# Fitting an antibody Fv to a CsoR family regulator

This site posed a mixed chemical problem: arginines on one helix, small and nonpolar side chains on another, and acidic residues in and around the connecting loop. The target was a CsoR family transcriptional regulator from Bacillota, possibly a single domain of it.

Target sequence: MEHMNHDMHKHTHRENQEIIDLINRLNRLEGQVRGIKTMVESDVYCDDILIQVAAVKSALDAFASQLFAQHIKTCVVRDIQAGKAEIVDELMTTVKRLTR

Starting Fv: VH: DVQLQESGPSLVKPSQTLSLTCSVTGDSITNGLWSWIRKFPGNRLEYMGYVDFSGGTYYNPSLKSRISITRDTSKNQYYLDLNSVTTEDTATYYCANSLGDYWGQGTLVTVSA VL: DIVLTQSPATLSVTPGNSVSLSCRASQSIRKALHWYQQKSHESPRLLIKAASERESGIPSRFSGSGSGTDFTLSINSVETEDFGMYFCQQLRSRPSTFGGGTKLEIK

The predicted pose of the binder on its target:
């Protein structure tokens, strides 16, 4: 007897291209952090290091926003349509964590 | 993959403003710091300044009264304006990210009457 | 401003031989020095960061050393594609400054 294998993740769905885009953003962030490490090790002008740190924080915020938008478009919409409104409370908790 | 390309006039008259555009693809200009560097005849390089992720700037003091670096995030472009140019401003102008790992191909600007 | 003095101004070499290029700073820049290669009609290419850290994709025949005021870029077994200009840049003090360059040419 054949069985259909359903592996449904109710909280997160991502297309292959969207995953590739997210990974590319993370790869660029890794390069930026590695650049900061090199700047600290070589004793680059301190304010230049701090400005690069601020740039990484801004880029990481942009990454989080992209991931958050994908989560809303997929898992949150699905849960609301299924009558699982508690997902909104989960979202608000996440927003608090991202902005602290 | 990040790519930068300079554009603008190749000839500017003395006392005018030199204006260049850097078009960035493969990343948002809000995700880093973006610089202008120029190379004079005779292979002397000069760091001119940058615009940061929030629109703040740094300018080489040698150019402070004449230089402006701005951006347009909706076009993913940043700009160089250099006022009151003389023939001594003749150079190849490059845009680059401030980490130095991505450079444009450069554009030669000649300042001549 | 910190002055970087590169020597020699021109270096002639037969492919296969090894060379060393010098960059000397007017005051200590610790290890805050980058090396760039610029071939004819091309943009600068970052080779070495922080005096000794090779950039991703750069062949292992390139290496950098030094700290303080005296820095060296070494090219082991020069290849024909290595000919061109080499610049150092200091990032210790504002404004950031460059050396005058060394031209590596075929002997």
């Amino acid at each position: 007897m054949e069985h259909m294998n359903h592996d449904m993740h109710k909280h997160t769905h991502r297309e292959n291209q969207e995953i590739i885009d997210l990974i590319n953003r993370l790869n660029r962030l890794e390069g930026q952090v590695r650049g900061i490490k090199t700047m600290v090790e070589s004793d680059v002008y301190c304010d230049d290091i701090l400005i690069q740190v601020a740039a990484v924080k801004s880029a990481l915020d942009a990454f989080a926003s992209q991931l958050f938008a994908q989560h809303i478009k997929t898992c949150v919409v699905r849960d609301i349509q299924a009558g699982k409104a508690e997902i909104v409370d989960e979202l608000m908790t996440t927003v608090k964590r991202l902005t602290r | 993959d990040v790519q930068l390309q300079e554009s603008g006039p190749s000839l500017v008259k003395p006392s005018q403003t030199l204006s260049l555009t850097c078009s960035v693809t493969g990343d948002s200009i809000t995700n880093g710091l973006w610089s202008w560097i120029r190379k004079f005849p005779g292979n002397r390089l000069e760091y001119m300044g940058y615009v940061d992720f929030s629109g703040g700037t740094y300018y080489n003091p040698s150019l402070k009264s004449r230089i402006s670096i701005t951006r347009d995030t909706s076009k993913n472009q940043y700009y160089l304006d250099l006022n009151s140019v003389t023939t001594e401003d003749t150079a190849t102008y490059y845009c680059a990210n401030s980490l130095g790992d991505y450079w444009g191909q450069g554009t030669l600007v000649t300042v001549s009457a | 401003d910190i002055v970087l003095t590169q020597s020699p101004a021109t270096l002639s070499v037969t492919p296969g031989n090894s060379v060393s290029l010098s960059c000397r700073a007017s005051q200590s820049i610790r290890k805050a020095l980058h090396w760039y290669q610029q071939k004819s009609h091309e943009s600068p290419r970052l080779l070495i960061k922080a005096a000794s850290e090779r950039e991703s994709g750069i062949p292992s025949r390139f290496s950098g050393s030094g700290s303080g005021t005296d820095f060296t870029l070494s090219i082991n077994s020069v290849e024909t594609e290595d000919f061109g200009m080499y610049f150092c840049q200091q990032l210790r003090s504002r404004p950031s400054t460059f050396g005058g360059g060394t031209k590596l040419e075929i002997k």

All structures and binding changes came from a prediction model's assessment of each interface, not from measurement. Each candidate was compared with the parent, the best design up to that point. Numbering is sequential along each chain, and residues without a VH or VL label belong to the target.

## Tyrosine in place of VH Asp27, aspartate in place of VH Asn31, glutamine in place of VL Glu53

With these edits, predicted binding improved. VH Tyr27 gave up a salt bridge to Arg28 but still packed against it, and hydrogen-bonded to Gln32. VH Asp31 added a salt bridge to Arg25. VL Gln53 kept the hydrogen bond to Thr38 and turned a like-charge encounter with Glu41 into another. Any of these could have helped, and all three were carried forward.

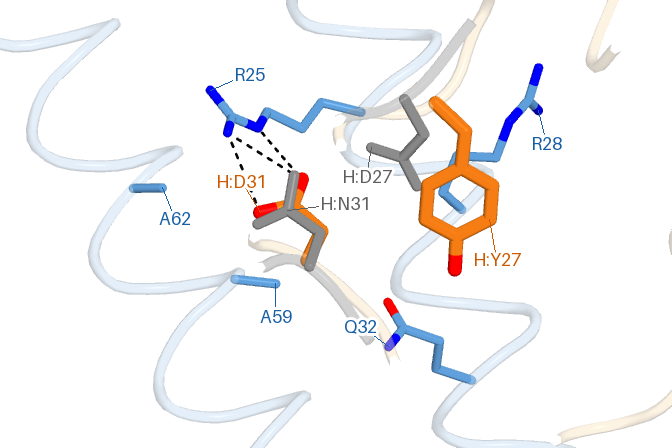
VH Asn31 to aspartate and VH Asp27 to tyrosine near Arg25, Arg28 and Gln32, with old side chains gray, new ones orange and target residues blue. Only one of the repeated predictions is pictured each time, with dashes for its possible hydrogen bonds; the text follows the consensus of the predictions, so the two can differ.

## Asparagine in place of VH Asp31, histidine in place of VH Phe53, methionine in place of VL Gln53

Under these edits, the modelled interface became far weaker. No reliable pose emerged, so the cause was uncertain. At stake were the Arg25 salt bridge, packing on Ala54, Ala55 and Ser58, and hydrogen bonds to Thr38 and Glu41.

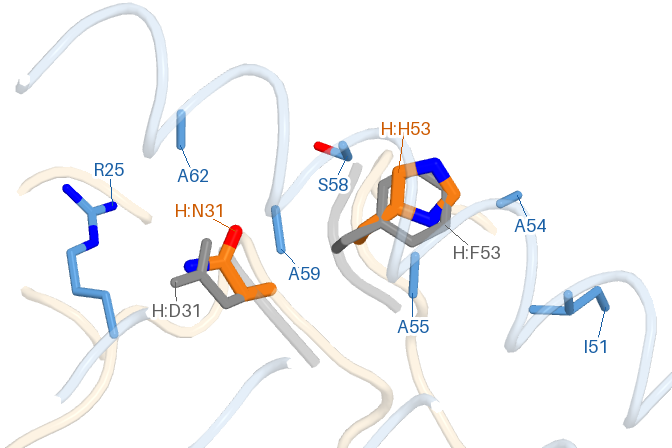
VH Phe53 to histidine and VH Asp31 to asparagine, near Arg25, Ala54 and Ala55.

## Tyrosine in place of VH Ser28, leucine in place of both VL Ile29 and VL Arg92

In silico, affinity was about on par with the parent, which stayed. VH Tyr28 gained contacts with Asp21 and Arg25. VL Leu92 lost the arginine's hold on Asp43, making a backbone hydrogen bond to Tyr45 instead, while VL Leu29 remained peripheral. Gain and loss may have cancelled.

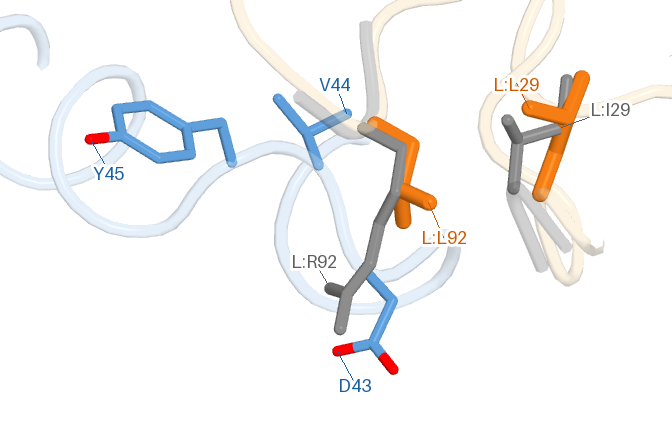
Leucines replacing VL Arg92 and VL Ile29, near Asp43 and Tyr45.

## Glutamine in place of VH Tyr27, lysine in place of VH Tyr50, asparagine in place of VL Arg30

Predicted affinity sank below the parent's. VH Gln27 lost the hydrogen bond to Gln32, and VL Asn30 traded a salt bridge to Asp43 for a hydrogen bond. A new salt bridge from VH Lys50 to Asp48 apparently did not compensate.

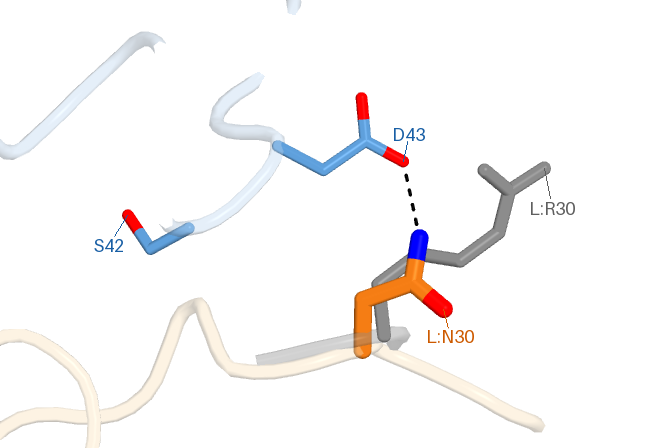
VL Arg30 to asparagine, beside Ser42 and Asp43.

## Alanine in place of VH Gly32, phenylalanine in place of VH Tyr50, leucine in place of VH Phe53

The model flagged affinity as down. VH Phe50 gained packing on Ile51, and VH Ala32 remained marginal. VH Leu53 reached Ala54 and Ala55 but no longer Ser58, suggesting that a ring covered this stretch of small residues better.

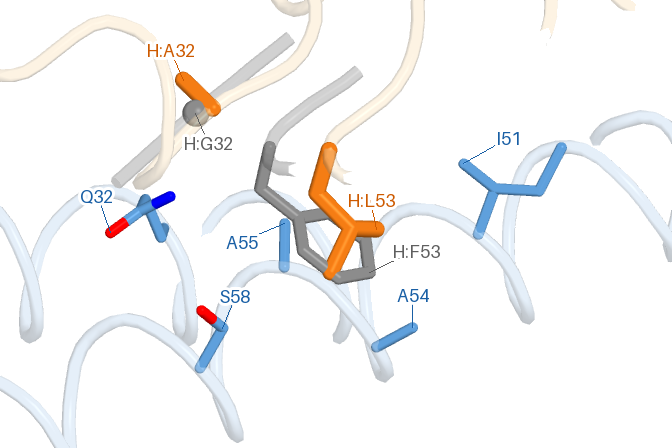
VH Phe53 to leucine and VH Gly32 to alanine, near Gln32, Ala55 and Ser58.

## Glutamine in place of VH Leu99, valine in place of VL Gln53, isoleucine in place of VL Arg92

Here predicted binding suffered badly, and the model could not place the Fv with confidence. VH Leu99 had packed against Gln32 and Gln52. Neither new VL side chain could have supplied the old polar bonds to Thr38, Glu41 or Asp43.

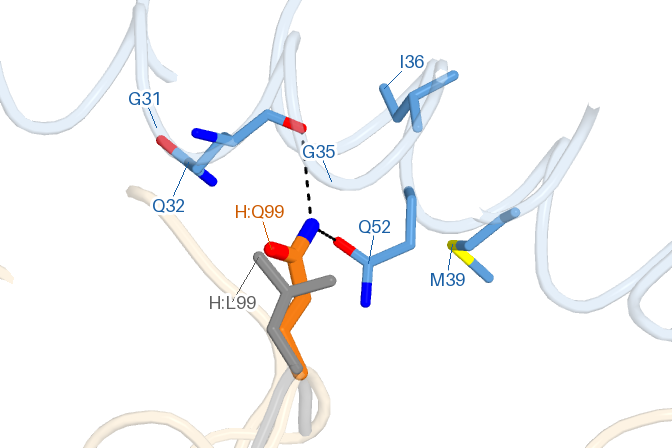
VH Leu99 to glutamine, near Gln32, Gly35 and Gln52.

## Tyrosine in place of both VH Phe53 and VH Leu99, serine in place of VL Ala32

The computed interface became much weaker, with no trustworthy pose. Extra bulk at VH 99 or polarity at VL 32, where alanine had packed on Val44, might have been responsible. The edits could not be separated.

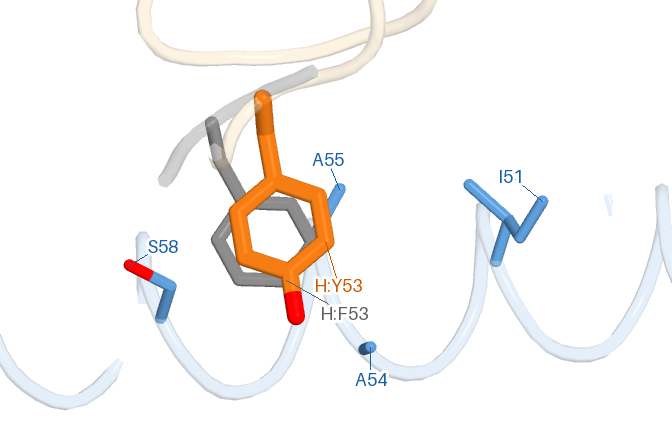
VH Phe53 to tyrosine, beside Ala54, Ala55 and Ser58.

## Tryptophan in place of VH Tyr50, valine in place of VL Ala50, leucine in place of VL Ser93

In silico, affinity declined steeply, and the pose was uncertain. The original residues had little or no target contact, so lost contacts did not explain it. All three replacements were larger, making crowding one possibility.

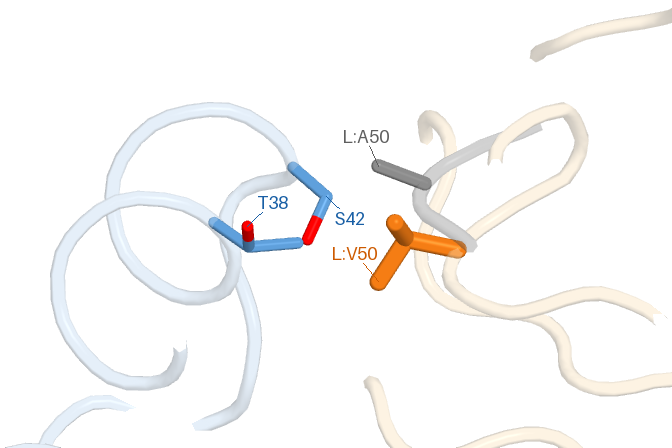
VL Ala50 to valine, near Thr38 and Ser42.

## Glutamine in place of VH Ser28, lysine in place of VH Asp31, threonine in place of VL Ala32

Expected affinity fell far below the parent's, without a dependable structure. Lysine would have put a positive charge where aspartate had paired with Arg25, and threonine might have crowded the backbone hydrogen bond to Ser42.

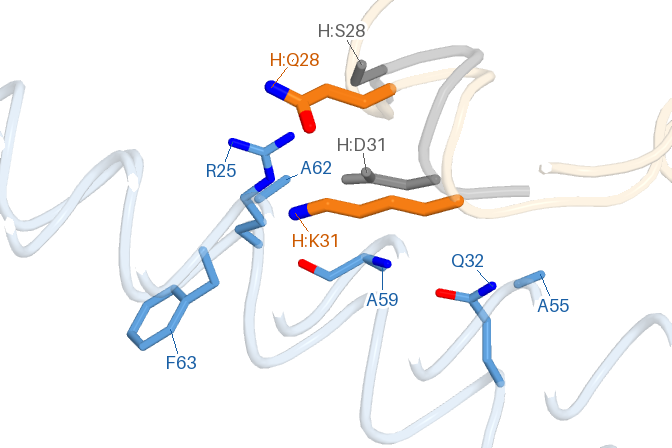
VH Asp31 to lysine and VH Ser28 to glutamine near Arg25 and Gln32, with the variant laid onto the parent's pose.

## Isoleucine in place of VH Leu33, tyrosine in place of VH Phe53, lysine in place of VL Arg30

The model marked affinity as up, and this candidate became the parent. VH Ile33 added Ala55 to the leucine's packing on Ile51 and Gln52, the clearest gain, though it was not tested alone. VL Lys30 still lay against Asp43 but lacked the salt bridge. VH Tyr53 kept the phenylalanine's contacts, so tyrosine alone was unlikely to explain the earlier drop.

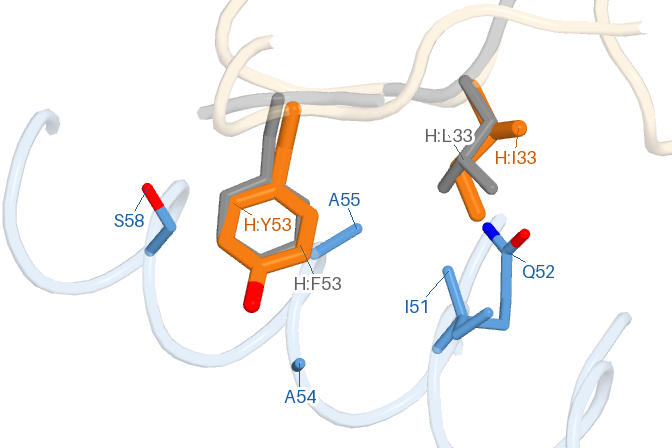
VH Phe53 to tyrosine and VH Leu33 to isoleucine, near Ile51, Gln52 and Ala55.

## Glycine in place of VH Asp31

With this single edit, predicted binding suffered. The backbone hydrogen bond to Gln32 survived, but the Arg25 salt bridge and Ala59 packing disappeared. Despite new contacts elsewhere, the aspartate side chain appeared to matter.

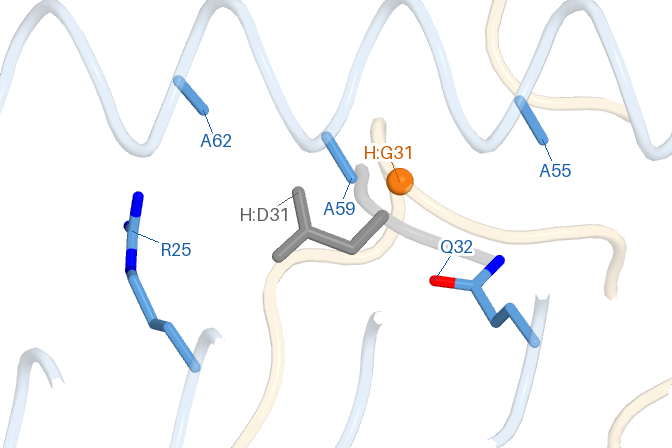
VH Asp31 to glycine, near Arg25, Gln32 and Ala59.

## Threonine in place of VH Ile33

Under this edit, the modelled interface weakened. Threonine hydrogen-bonded to Gln52 but lost the packing on Ile51, Gln52 and Ala55. Both side chains are beta-branched, so the position seemed to need nonpolar bulk more than a hydrogen bond.

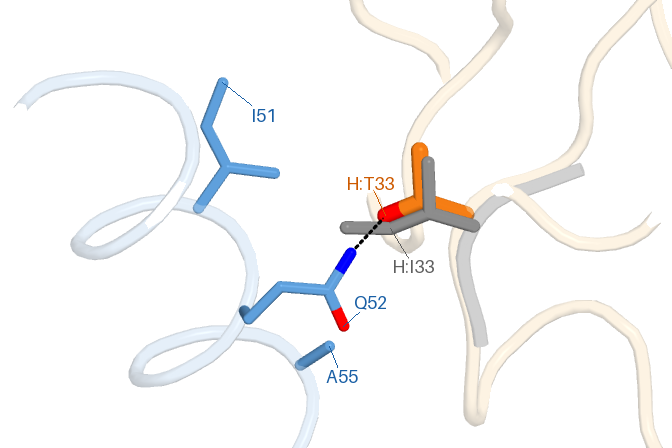
VH Ile33 to threonine, beside Ile51, Gln52 and Ala55.

## Aspartate in place of VH Tyr27, asparagine in place of VH Asp31, arginine in place of VH Ile33

In silico, affinity dropped far below the parent's, and no convincing pose remained. Two edits undid earlier CDR-H1 changes, while the third put a long, charged side chain at a largely nonpolar patch.

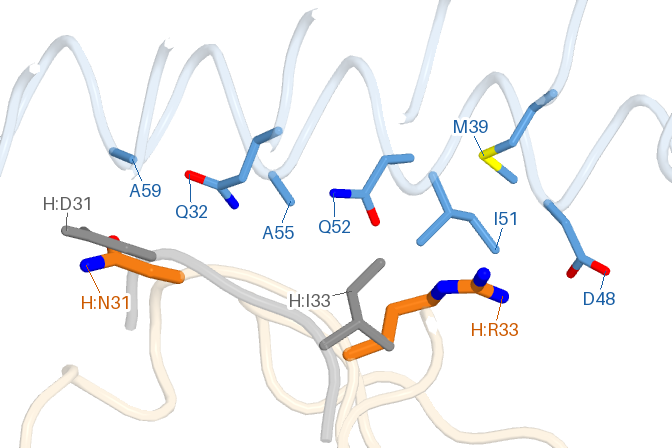
VH Ile33 to arginine and VH Asp31 to asparagine, near Gln32, Ile51 and Ala55.

## Proline in place of VH Tyr27, serine in place of VH Ile33, lysine in place of VL Arg92

Predicted affinity sank sharply. VL Lys92 made a salt bridge to Asp43, but VH Ser33 only grazed Ile51 and Gln52, and VH Pro27 lost the Gln32 hydrogen bond. The bonds from VH Gly26 to Arg28 and VH Asp31 to Arg25 also vanished, suggesting a disturbed CDR-H1.

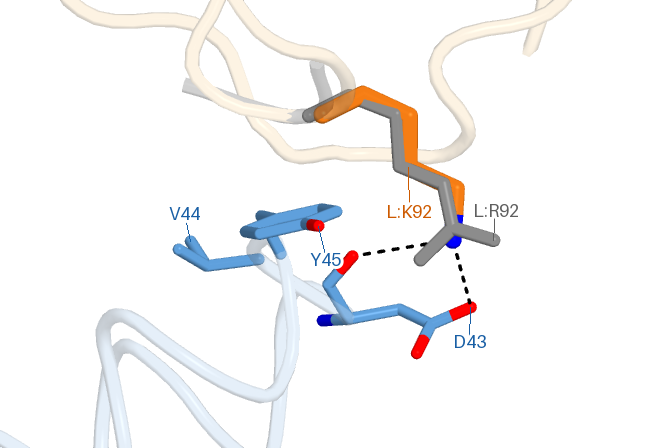
VL Arg92 to lysine, beside Asp43 and Tyr45.

## Tyrosine in place of VH Ser28

The computed affinity went up, and the edit was kept. Serine had only brushed Arg25, whereas tyrosine packed against both Arg25 and Asp21 and hydrogen-bonded to the latter. Its companion edits may have masked this benefit when it was first tried.

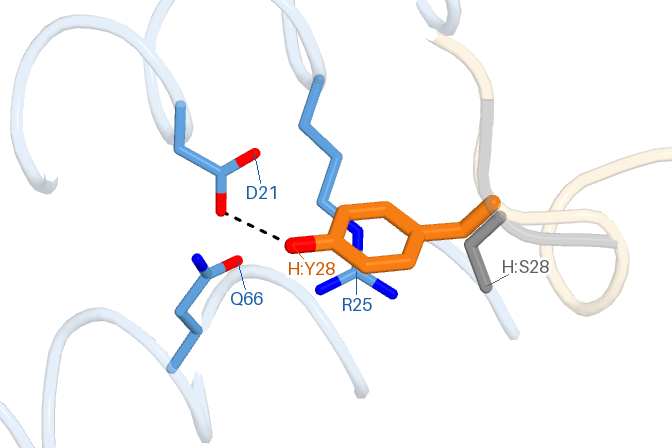
VH Ser28 to tyrosine, near Asp21 and Arg25.

## Glutamate in place of VH Tyr28, leucine in place of VH Ile33, threonine in place of VL Ala50

Predicted binding suffered heavily. VH Glu28 lost Asp21 and made no salt bridge to Arg25, while VH Leu33 packed only on Ile51. VL Thr50 pressed against Thr38 and Ser42, possibly displacing the backbone hydrogen bond from VL Lys31 to Ser42, which was lost.

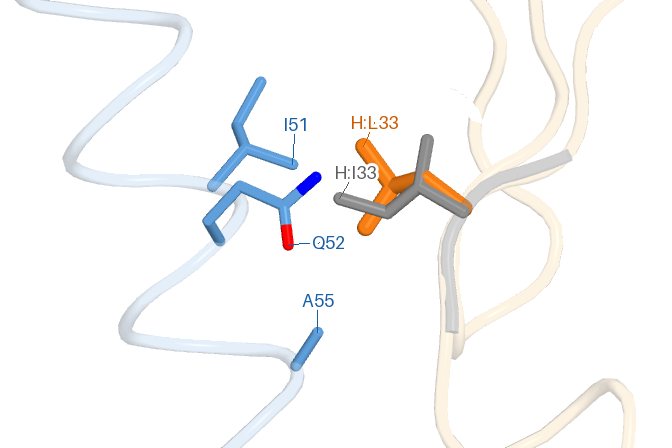
VH Ile33 to leucine, near Ile51, Gln52 and Ala55.

## Histidine in place of VH Tyr28, isoleucine in place of VH Asp31, proline in place of VL Leu91

The modelled interface became far weaker, and its geometry was unresolved. Isoleucine could not form the Arg25 salt bridge, and proline might have distorted the backbone that had bonded to Tyr45.

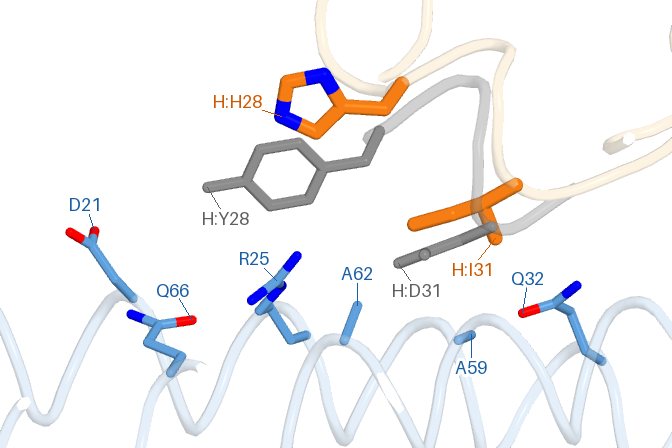
VH Asp31 to isoleucine and VH Tyr28 to histidine, near Asp21 and Arg25.

## Serine in place of VH Tyr28, asparagine in place of VH Asp31, lysine in place of VL Arg94

In silico, affinity declined steeply. The two VH edits gave up their positions' contacts with Asp21 and Arg25. VL Lys94 paired only with Asp48, whereas arginine's broader guanidinium group had also reached Asp47.

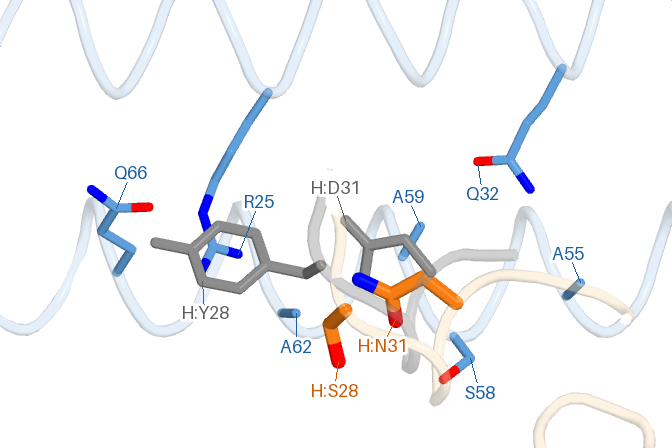
VH Asp31 to asparagine and VH Tyr28 to serine, near Arg25, Gln32 and Ala59.

## What this target wanted from a binder

The best design carried VH Tyr27, Tyr28, Asp31, Ile33 and Tyr53, with VL Lys30 and Gln53. It had a confidently modelled interface and was predicted to bind far better than the starting Fv.

Final Fv: VH: DVQLQESGPSLVKPSQTLSLTCSVTGYYITDGIWSWIRKFPGNRLEYMGYVDYSGGTYYNPSLKSRISITRDTSKNQYYLDLNSVTTEDTATYYCANSLGDYWGQGTLVTVSA VL: DIVLTQSPATLSVTPGNSVSLSCRASQSIKKALHWYQQKSHESPRLLIKAASQRESGIPSRFSGSGSGTDFTLSINSVETEDFGMYFCQQLRSRPSTFGGGTKLEIK

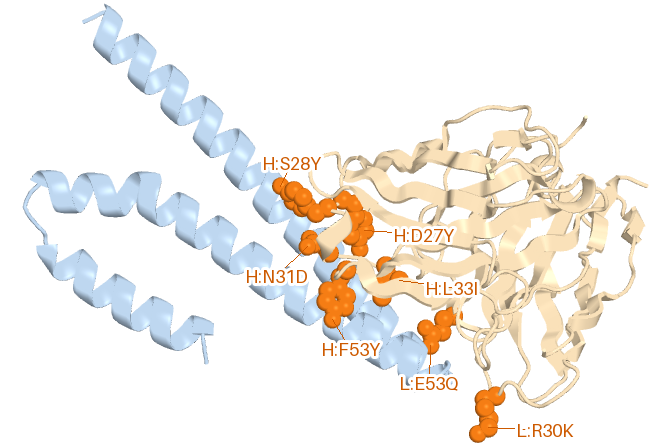
The final complex, with the target pale blue, the binder pale orange and side chains differing from the start as orange spheres.

The predictions favored a CDR-H1 matched closely to the helices. Single edits supported tyrosine at VH 28 against Asp21 and Arg25, aspartate at VH 31 for Arg25, and nonpolar isoleucine at VH 33 against Ile51 and Ala55. Combined edits less firmly supported tyrosine at VH 27, an aromatic ring at VH 53 and leucine at VH 99.

Around the acidic loop, the favored design used neutral glutamine at VL 53 beside Glu41, and basic side chains at VL 30, 92 and 94 facing Asp43, Asp47 and Asp48. VL 31, 32 and 91 made backbone hydrogen bonds to Ser42 and Tyr45.

The predictions argued against removing the charge at VH 31, making VH 33 polar and, more tentatively, enlarging the alanines at VL 32 and 50. An added salt bridge or hydrogen bond was often not enough when existing contacts were lost with it.